# Fitting an antibody to the charged and aromatic surface of a lipoate–protein ligase

The site on this bacterial lipoate–protein ligase posed a mixed chemical problem. Acidic and basic side chains lay among exposed phenylalanines and backbone hydrogen-bonding groups, so an antibody Fv had to cover greasy surface while accommodating both kinds of charge.

Target sequence: MHGEYKVPGGKLVVVDLEVKDGLLADVRLSGDFFLEPPEALDDINASLCGLPAESDETSIAAAVARALPSGAELFGFSPEAVAVTVRRALA

Starting Fv: VH: EVQLVESGGGLVQPDGSLRLSCAVSGYSITDFYAGNWIRQAPGKGLEWVASVSRSDDTDYNPSVKGRITISRDDSKNTFYLQMNSLRAEDTAVYYCAREETTGKIDYFDVWGQGTLVTVSS VL: DIQLTQSPSSLSASVGDRVTITCRASQSVTVMGGSFLNWYQQKPGKAPKLLIYAASTLQSGVPSRFSGSGSGTDFTLTISSLQPEDFATYYCQQDYGDPPTFGQGTKVEIK

This is the structural model for those sequences.
């Protein structure tokens, strides 16, 4: 399953994922944004795995925000942008 | 060969409307590129106007927001620019351009020839 | 908006001259080693043509006499040996901020 969101004033966010037993699985976030440290991408992908497929944007954004390491820097996207992209992949 | 061909320019009265088209050949607008409009007033520099992604996400220069709408028709492989409430300062050559978006740095790699819009004074 | 100021605004040069054009941004356009600064060439009555992206990467098909350098706020386009076909206007462009913006242009004319 595939979702894309071009953040207004920001960068492209792309997600590929599957749904297994009603839960998000095999999540891969990508795009032309910057993320520091780059290892935080694994934290984001892991935070999305195991979420219910019916999760709303607010719940998804909160899960992403909680998973980010302290002091992580995001350029061109946000936890909210990830949530939009995930919901688009599930539509 | 990738080509973008603009059309729909012409002479229009102040407060009038015009729709520009950008016919694309040599690639599908559903590919991982964005469509853009950039304009150039006579004897002046370049001004970015609007963009649309393959996922229909749009962005606008604040200078034109509310008067100008970018859109796409995938079945015709075409981008559009709807311009309303036209003013003398909208007089320009309007280029459509393809934006490479797959890397970290974005850039306008292919441009059309442009179409002239003249708003009479 | 991020303002880009090019210097000079115009210049006259002869074939074979080395030409240097600068672009200064009102704020840094560099993030994590990526510079959001591109260069275009425009001949009269023609569309702009991409020369350089990411400050220093030469677009396919562009002659090696063109080069770009810089980071942060200060960038340079260099033409090592000016050719007759290089008489044009040159623009820098940033894609760091919203909206994307262009410099005012540098016109390179025959002396």
């Amino acid at each position: 399953m595939h979702g894309e969101y071009k953040v207004p004033g920001g960068k492209l966010v792309v997600v590929d994922l599957e749904v297994k037993d009603g839960l998000l699985a095999d999540v891969r976030l990508s795009g032309d944004f910057f993320l520091e440290p780059p290892e935080a991408l694994d934290d984001i992908n892991a935070s999305l795995c195991g979420l219910p497929a019916e999760s709303d944007e607010t719940s998804i954004a909160a899960a992403v925000a909680r998973a980010l390491p302290s002091g992580a820097e995001l350029f061109g996207f946000s936890p909210e942008a990830v949530a939009v992209t995930v919901r688009r992949a599930l539509a | 060969e990738v080509q973008l061909v603009e059309s729909g320019g012409g002479l229009v009265q102040p407060d009038g409307s015009l729709r520009l088209s950008c016919a694309v050949s040599g690639y599908s607008i559903t590919d991982f590129y964005a469509g853009n409009w950039i304009r150039q007033a006579p004897g002046k520099g370049l001004e970015w106007v609007a963009s649309v992604s393959r996922s229909d996400d749009t962005d606008y220069n604040p200078s034109v927001k509310g008067r100008i709408t970018i859109s796409r028709d995938d079945s015709k492989n075409t981008f559009y620019l709807q311009m309303n409430s036209l003013r003398a300062e909208d007089t320009a050559v309007y280029y459509c351009a393809r934006e490479e978006t797959t890397g970290k740095i974005d850039y306008f790699d292919v441009w059309g020839q442009g179409t002239l819009v003249t708003v009479s004074s | 908006d991020i303002q880009l100021t090019q210097s000079p605004s115009s210049l006259s040069a002869s074939v074979g001259d080395r030409v240097t054009i600068t672009c200064r941004a009102s704020q840094s356009v560099t993030v994590m080693g990526g510079s959001f600064l591109n260069w275009y060439q425009q001949k009269p009555g023609k569309a702009p043509k991409l020369l350089i992206y990411a400050a220093s990467t030469l677009q396919s098909g562009v002659p090696s006499r063109f080069s770009g350098s810089g980071s942060g706020t200060d960038f340079t386009l260099t033409i090592s040996s000016l050719q007759p076909e290089d008489f044009a206007t040159y623009y820098c462009q940033q894609d760091y901020g919203d909206p994307p913006t262009f410099g005012q242009g540098t016109k390179v004319e025959i002396k």

All structures and binding effects described here were computed, not measured. Residues were numbered sequentially along each chain, and each candidate was built on and compared with the template, the best design so far.

## The light-chain loops and CDR-H2

Light-chain F36Y added a hydroxyl to a ring that rested against target K11, F34 and F75. The predicted affinity trailed the template's by a wide margin. No reliable pose emerged, but the hydroxyl may have lacked room.

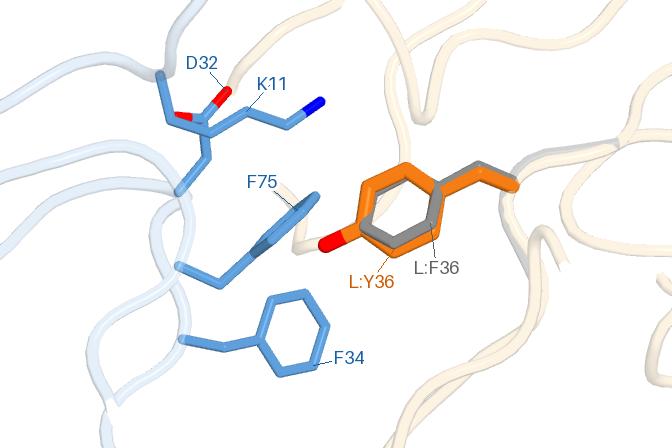
Light-chain F36Y overlaid on the template pose near target K11, D32, F34 and F75, with the old side chain gray, the new one orange and target residues blue. Dashes in these pictures mark polar contacts in a single prediction; the text follows the consensus of the predictions, so the two can differ.

Heavy-chain G35A/S55T came with light-chain D98N. G35 had no stable contact, S55 grazed target E4, K6 and R88, and D98 lay against target G9. The computed verdict was a loss. These positions behaved much as before, but light-chain D95 lost its backbone hydrogen bond to target K11, a possible cause.

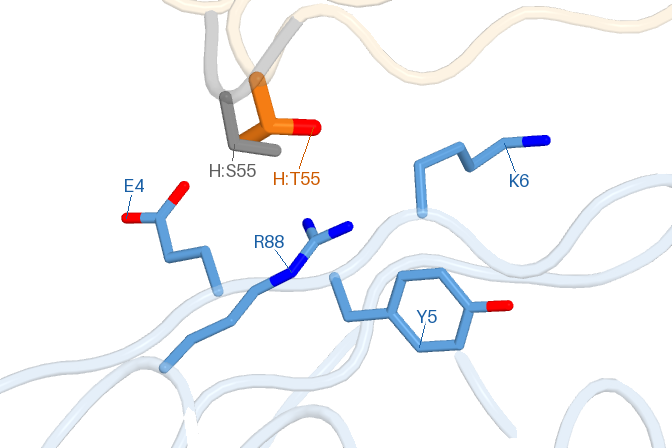
Heavy-chain S55T near target E4, Y5, K6 and R88.

## The binder's aspartates

Heavy-chain S55D/D106N and light-chain D95W altered the peripheral serine and both aspartates that formed salt bridges with target K11. The combination was predicted to be highly unfavorable for binding. Its pose was uncertain, though leaving that lysine without either partner was a plausible cost.

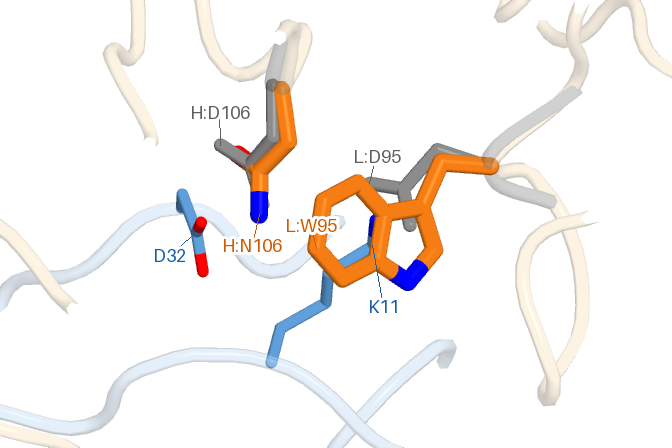
Heavy-chain D106N and light-chain D95W overlaid on the template pose near target K11 and D32.

Heavy-chain D57N neutralized a residue that touched target Y5 and K6, hydrogen-bonded to the K6 backbone and paired with R88. Modelled affinity fell far below the template's, and the Fv could not be placed reliably. Asparagine has nearly the same shape, so the charge probably mattered.

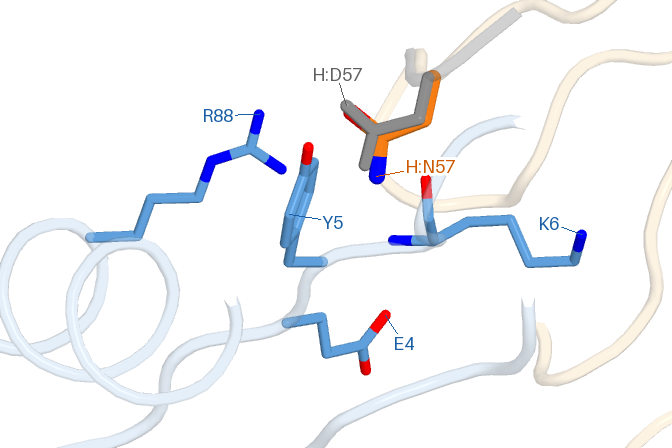
Heavy-chain D57N overlaid on the template pose near target E4, Y5, K6 and R88.

Heavy-chain D106W replaced an acid that paired with target K11 but sat near the like-charged D32. The prediction was a loss. Tryptophan reached target L12 and D32, while heavy-chain K104 lost its hold on target D32 and the F33 backbone. The new packing apparently did not repay the lost polar bonds.

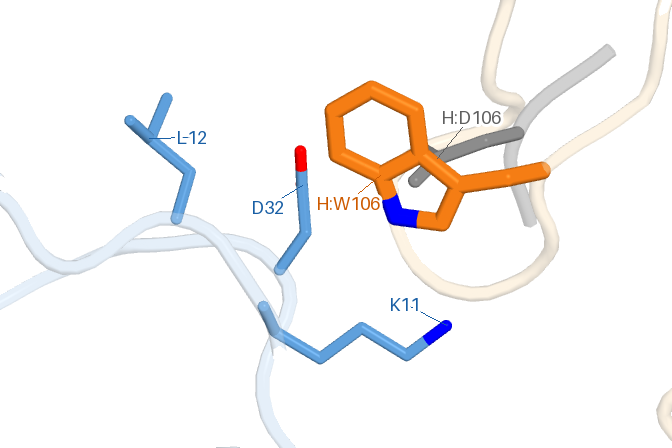
Heavy-chain D106W near target K11, L12 and D32.

## Around target E4 and the phenylalanine patch

Heavy-chain S55T was combined with light-chain F36L/D98N. The serine had skimmed target E4, K6 and R88, the phenylalanine had covered K11, F34 and F75, and the aspartate had met G9. The set was predicted to favor binding, and this candidate became the template.

Heavy-chain T55 settled against target E4, light-chain L36 kept target F34 and F75 but left K11, and light-chain N98 stayed on target G9. S55T and D98N had earlier lost alongside G35A, so either adding leucine or omitting that alanine could have made the difference.

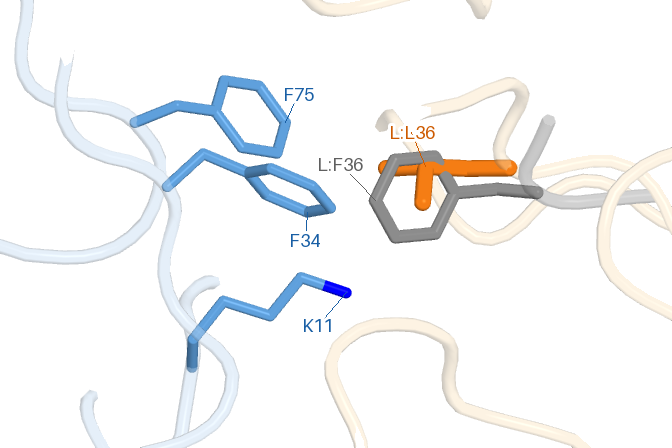
Light-chain F36L near target K11, F34 and F75.

Heavy-chain T55R put a long cation in place of the threonine touching target E4. Its expected affinity lagged far behind the template's. No dependable pose was found; crowding or repulsion beside heavy-chain R54 may have outweighed any attraction to the glutamate.

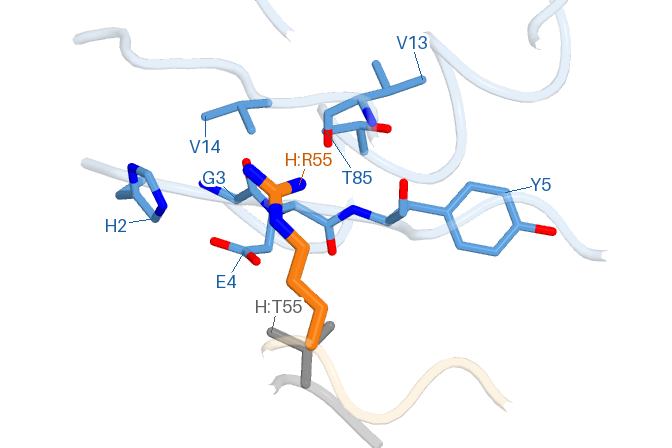
Heavy-chain T55R overlaid on the template pose near target H2, G3, E4 and Y5.

## Backbone contacts and the aromatic surface

Heavy-chain K104E reversed the charge of a residue that lay along target D32 and F34 and hydrogen-bonded to the G31 and F33 backbone. The computed verdict was a large loss, with the pose unresolved. Glutamate's side chain cannot donate hydrogen bonds and was probably repelled by D32.

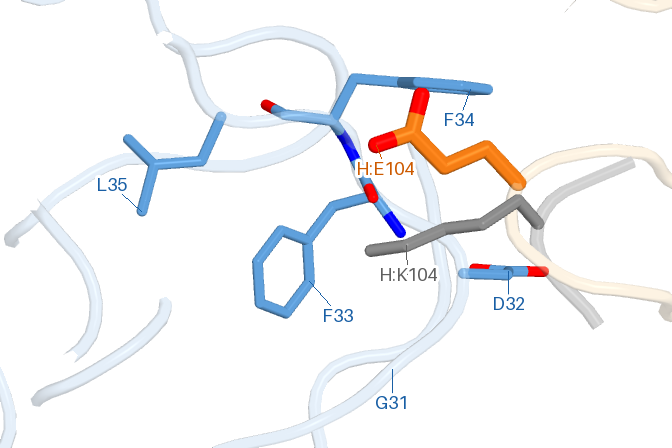
Heavy-chain K104E overlaid on the template pose near target G31, D32, F33 and F34.

Heavy-chain D59N/T101P accompanied light-chain Y96D. D59 had touched target P8 and bonded to the G9 backbone, T101 had brushed target L12 and D32, and Y96 had leaned on target F75. The set was modelled as strongly unfavorable for binding. Without a trustworthy pose, lost charge, a stiffened loop and lost aromatic packing all remained possible causes.

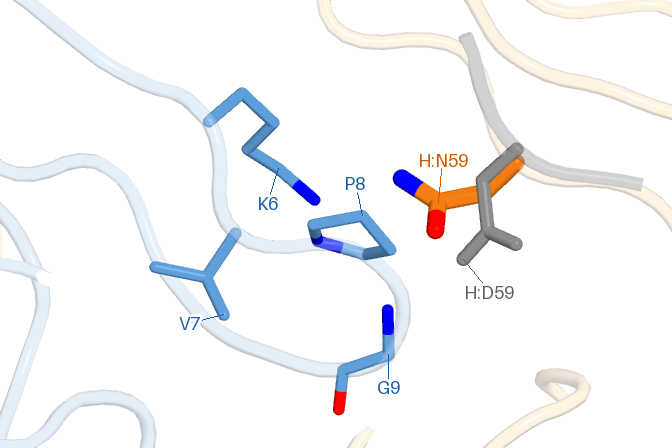
Heavy-chain D59N overlaid on the template pose near target K6, V7, P8 and G9.

Heavy-chain K104Y and light-chain L36Y/Y96F changed the lysine spanning target G31 to F34, the leucine on F34 and F75, and the tyrosine on F75. Predicted affinity dropped far below the template's. Light-chain F96 retained its contact, but both new tyrosines only grazed the target, suggesting that neither replaced the interactions it displaced.

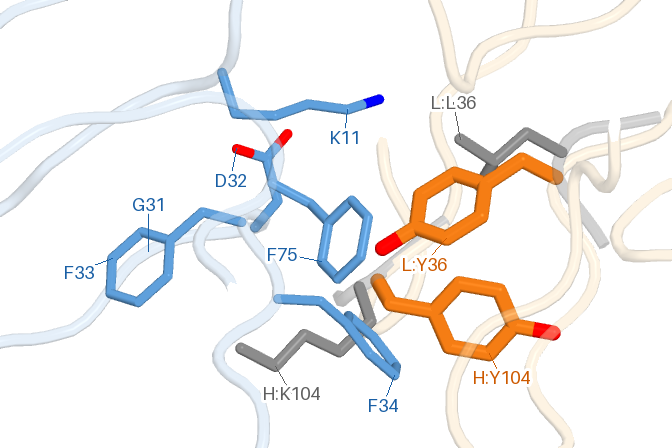
Heavy-chain K104Y and light-chain L36Y near target K11, D32, F33, F34 and F75.

Light-chain L36W enlarged the residue contacting target F34 and F75. The calculation returned a large loss and no credible pose. As with tyrosine here, limited space was a likely reason.

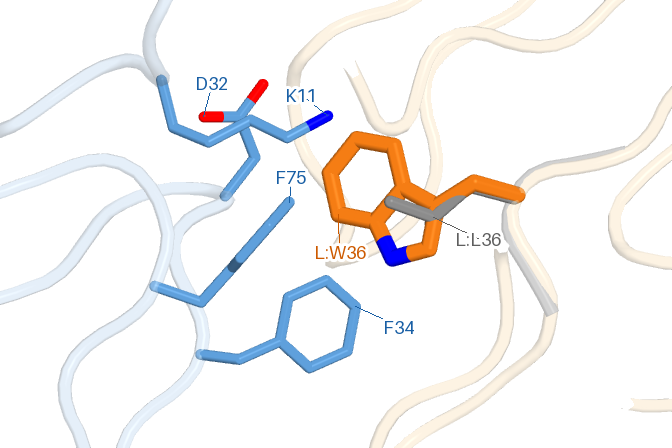
Light-chain L36W overlaid on the template pose near target K11, D32, F34 and F75.

## The arginine facing target E4

Heavy-chain R54H/T55K with light-chain L36Y replaced the arginine salt-bridged to target E4, the threonine touching that glutamate, and the leucine on target F34 and F75. This was predicted to be very unfavorable for binding, and the pose stayed uncertain. Tyrosine at light-chain 36 had already fared poorly alone, so the heavy-chain substitutions could not be judged separately.

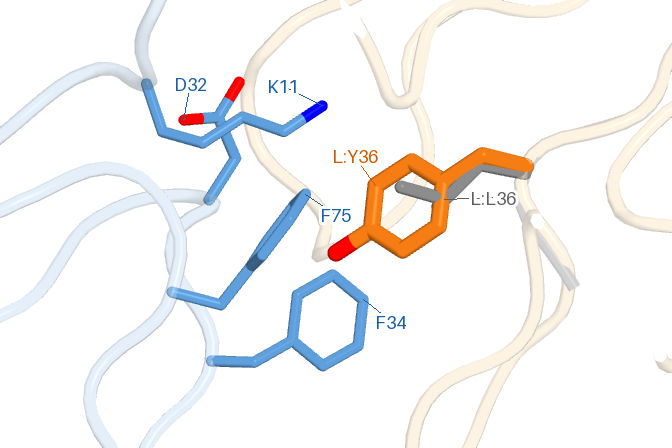
Light-chain L36Y overlaid on the template pose near target K11, D32, F34 and F75.

Heavy-chain R54N changed only the arginine paired with target E4. The computed affinity trailed the template's. The shorter, neutral asparagine made no lasting contact, pointing to the missing salt bridge as the cost.

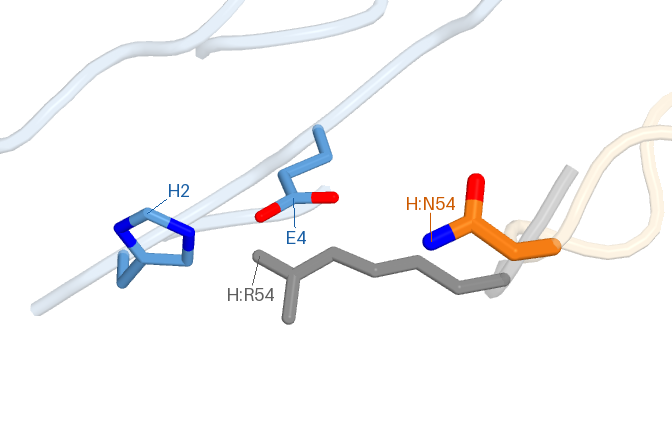
Heavy-chain R54N near target H2 and E4.

Heavy-chain R54G/K104G removed the side chains facing target E4 and G31 to F34, while light-chain V31P replaced a valine on target F34 and F75. The modelled verdict was neutral, and the template was retained.

Heavy-chain G54 lost contact, heavy-chain G104 bonded through its backbone to target K11, and light-chain P31 kept only target F75. New interactions may have compensated: heavy-chain E99 paired with target K6, heavy-chain T101 met target D32, and light-chain M32 met target F34.

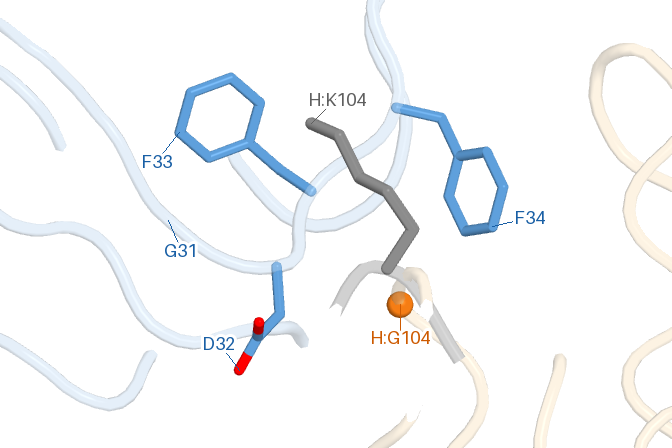
Heavy-chain K104G near target G31, D32, F33 and F34.

## Small residues beside target F34 and K6

Light-chain G34K gave a side chain to a position that scarcely reached target F34. It was predicted to be favorable for binding and entered the template. The lysine lay against that ring, and light-chain M32 gained contact with target F34 and L35. Lysine's long hydrocarbon stem and positive tip both suit aromatic surfaces, which may explain the gain.

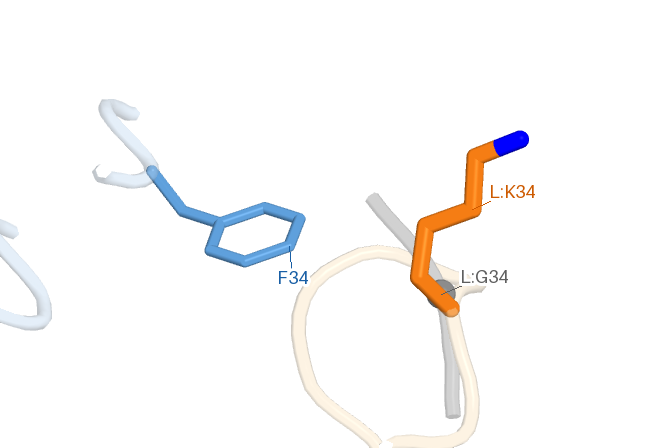
Light-chain G34K beside target F34.

Heavy-chain S53A removed a hydroxyl from a residue touching target K6. Its predicted affinity exceeded the template's, and the substitution was kept. Alanine preserved the contact, while heavy-chain Y33 engaged target K6 and L12 and hydrogen-bonded to the L12 backbone. Heavy-chain F32 left target E4 and L12, and light-chain L36 left target F34. The benefit seemed to come indirectly, through rearranged neighbors.

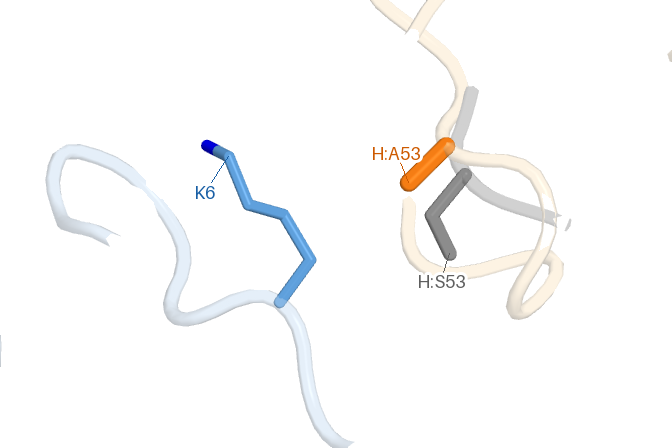
Heavy-chain S53A beside target K6.

## The whole interface

The best design carried heavy-chain S53A/S55T and light-chain G34K/F36L/D98N. It was predicted to bind far better than the starting Fv, with a confidently modelled interface.

Final Fv: VH: EVQLVESGGGLVQPDGSLRLSCAVSGYSITDFYAGNWIRQAPGKGLEWVASVARTDDTDYNPSVKGRITISRDDSKNTFYLQMNSLRAEDTAVYYCAREETTGKIDYFDVWGQGTLVTVSS VL: DIQLTQSPSSLSASVGDRVTITCRASQSVTVMGKSLLNWYQQKPGKAPKLLIYAASTLQSGVPSRFSGSGSGTDFTLTISSLQPEDFATYYCQQDYGNPPTFGQGTKVEIK

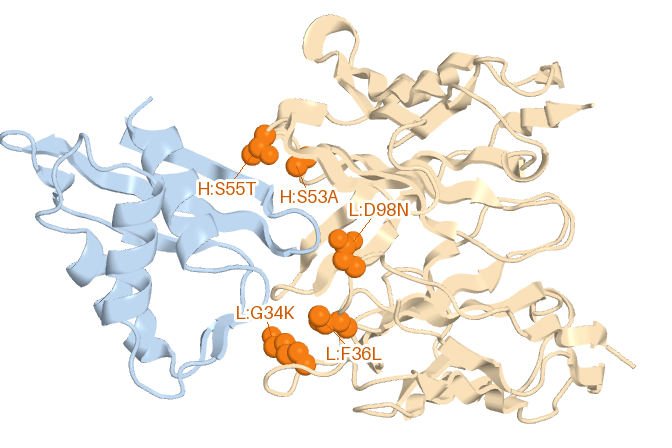
The final complex, with the target pale blue, the binder pale orange and side chains differing from the start as orange spheres.

The predictions favored matched charges: acids at heavy-chain 57 for target R88 and at heavy-chain 106 and light-chain 95 for target K11. Heavy-chain Y33, D59 and K104 supplied hydrogen bonds to the target backbone, and heavy-chain R54 paired with target E4, although R54 and K104 were dispensable in one combination. Compact alanine and threonine suited heavy-chain 53 and 55.

Over target F34 and F75, the models preferred light-chain lysine at 34 and leucine at 36, supported by V31, M32 and Y96. They disfavored tyrosine or tryptophan at light-chain 36 and, at heavy-chain positions, arginine at 55, glutamate at 104, tryptophan at 106 and asparagine in place of the charges at 54 or 57.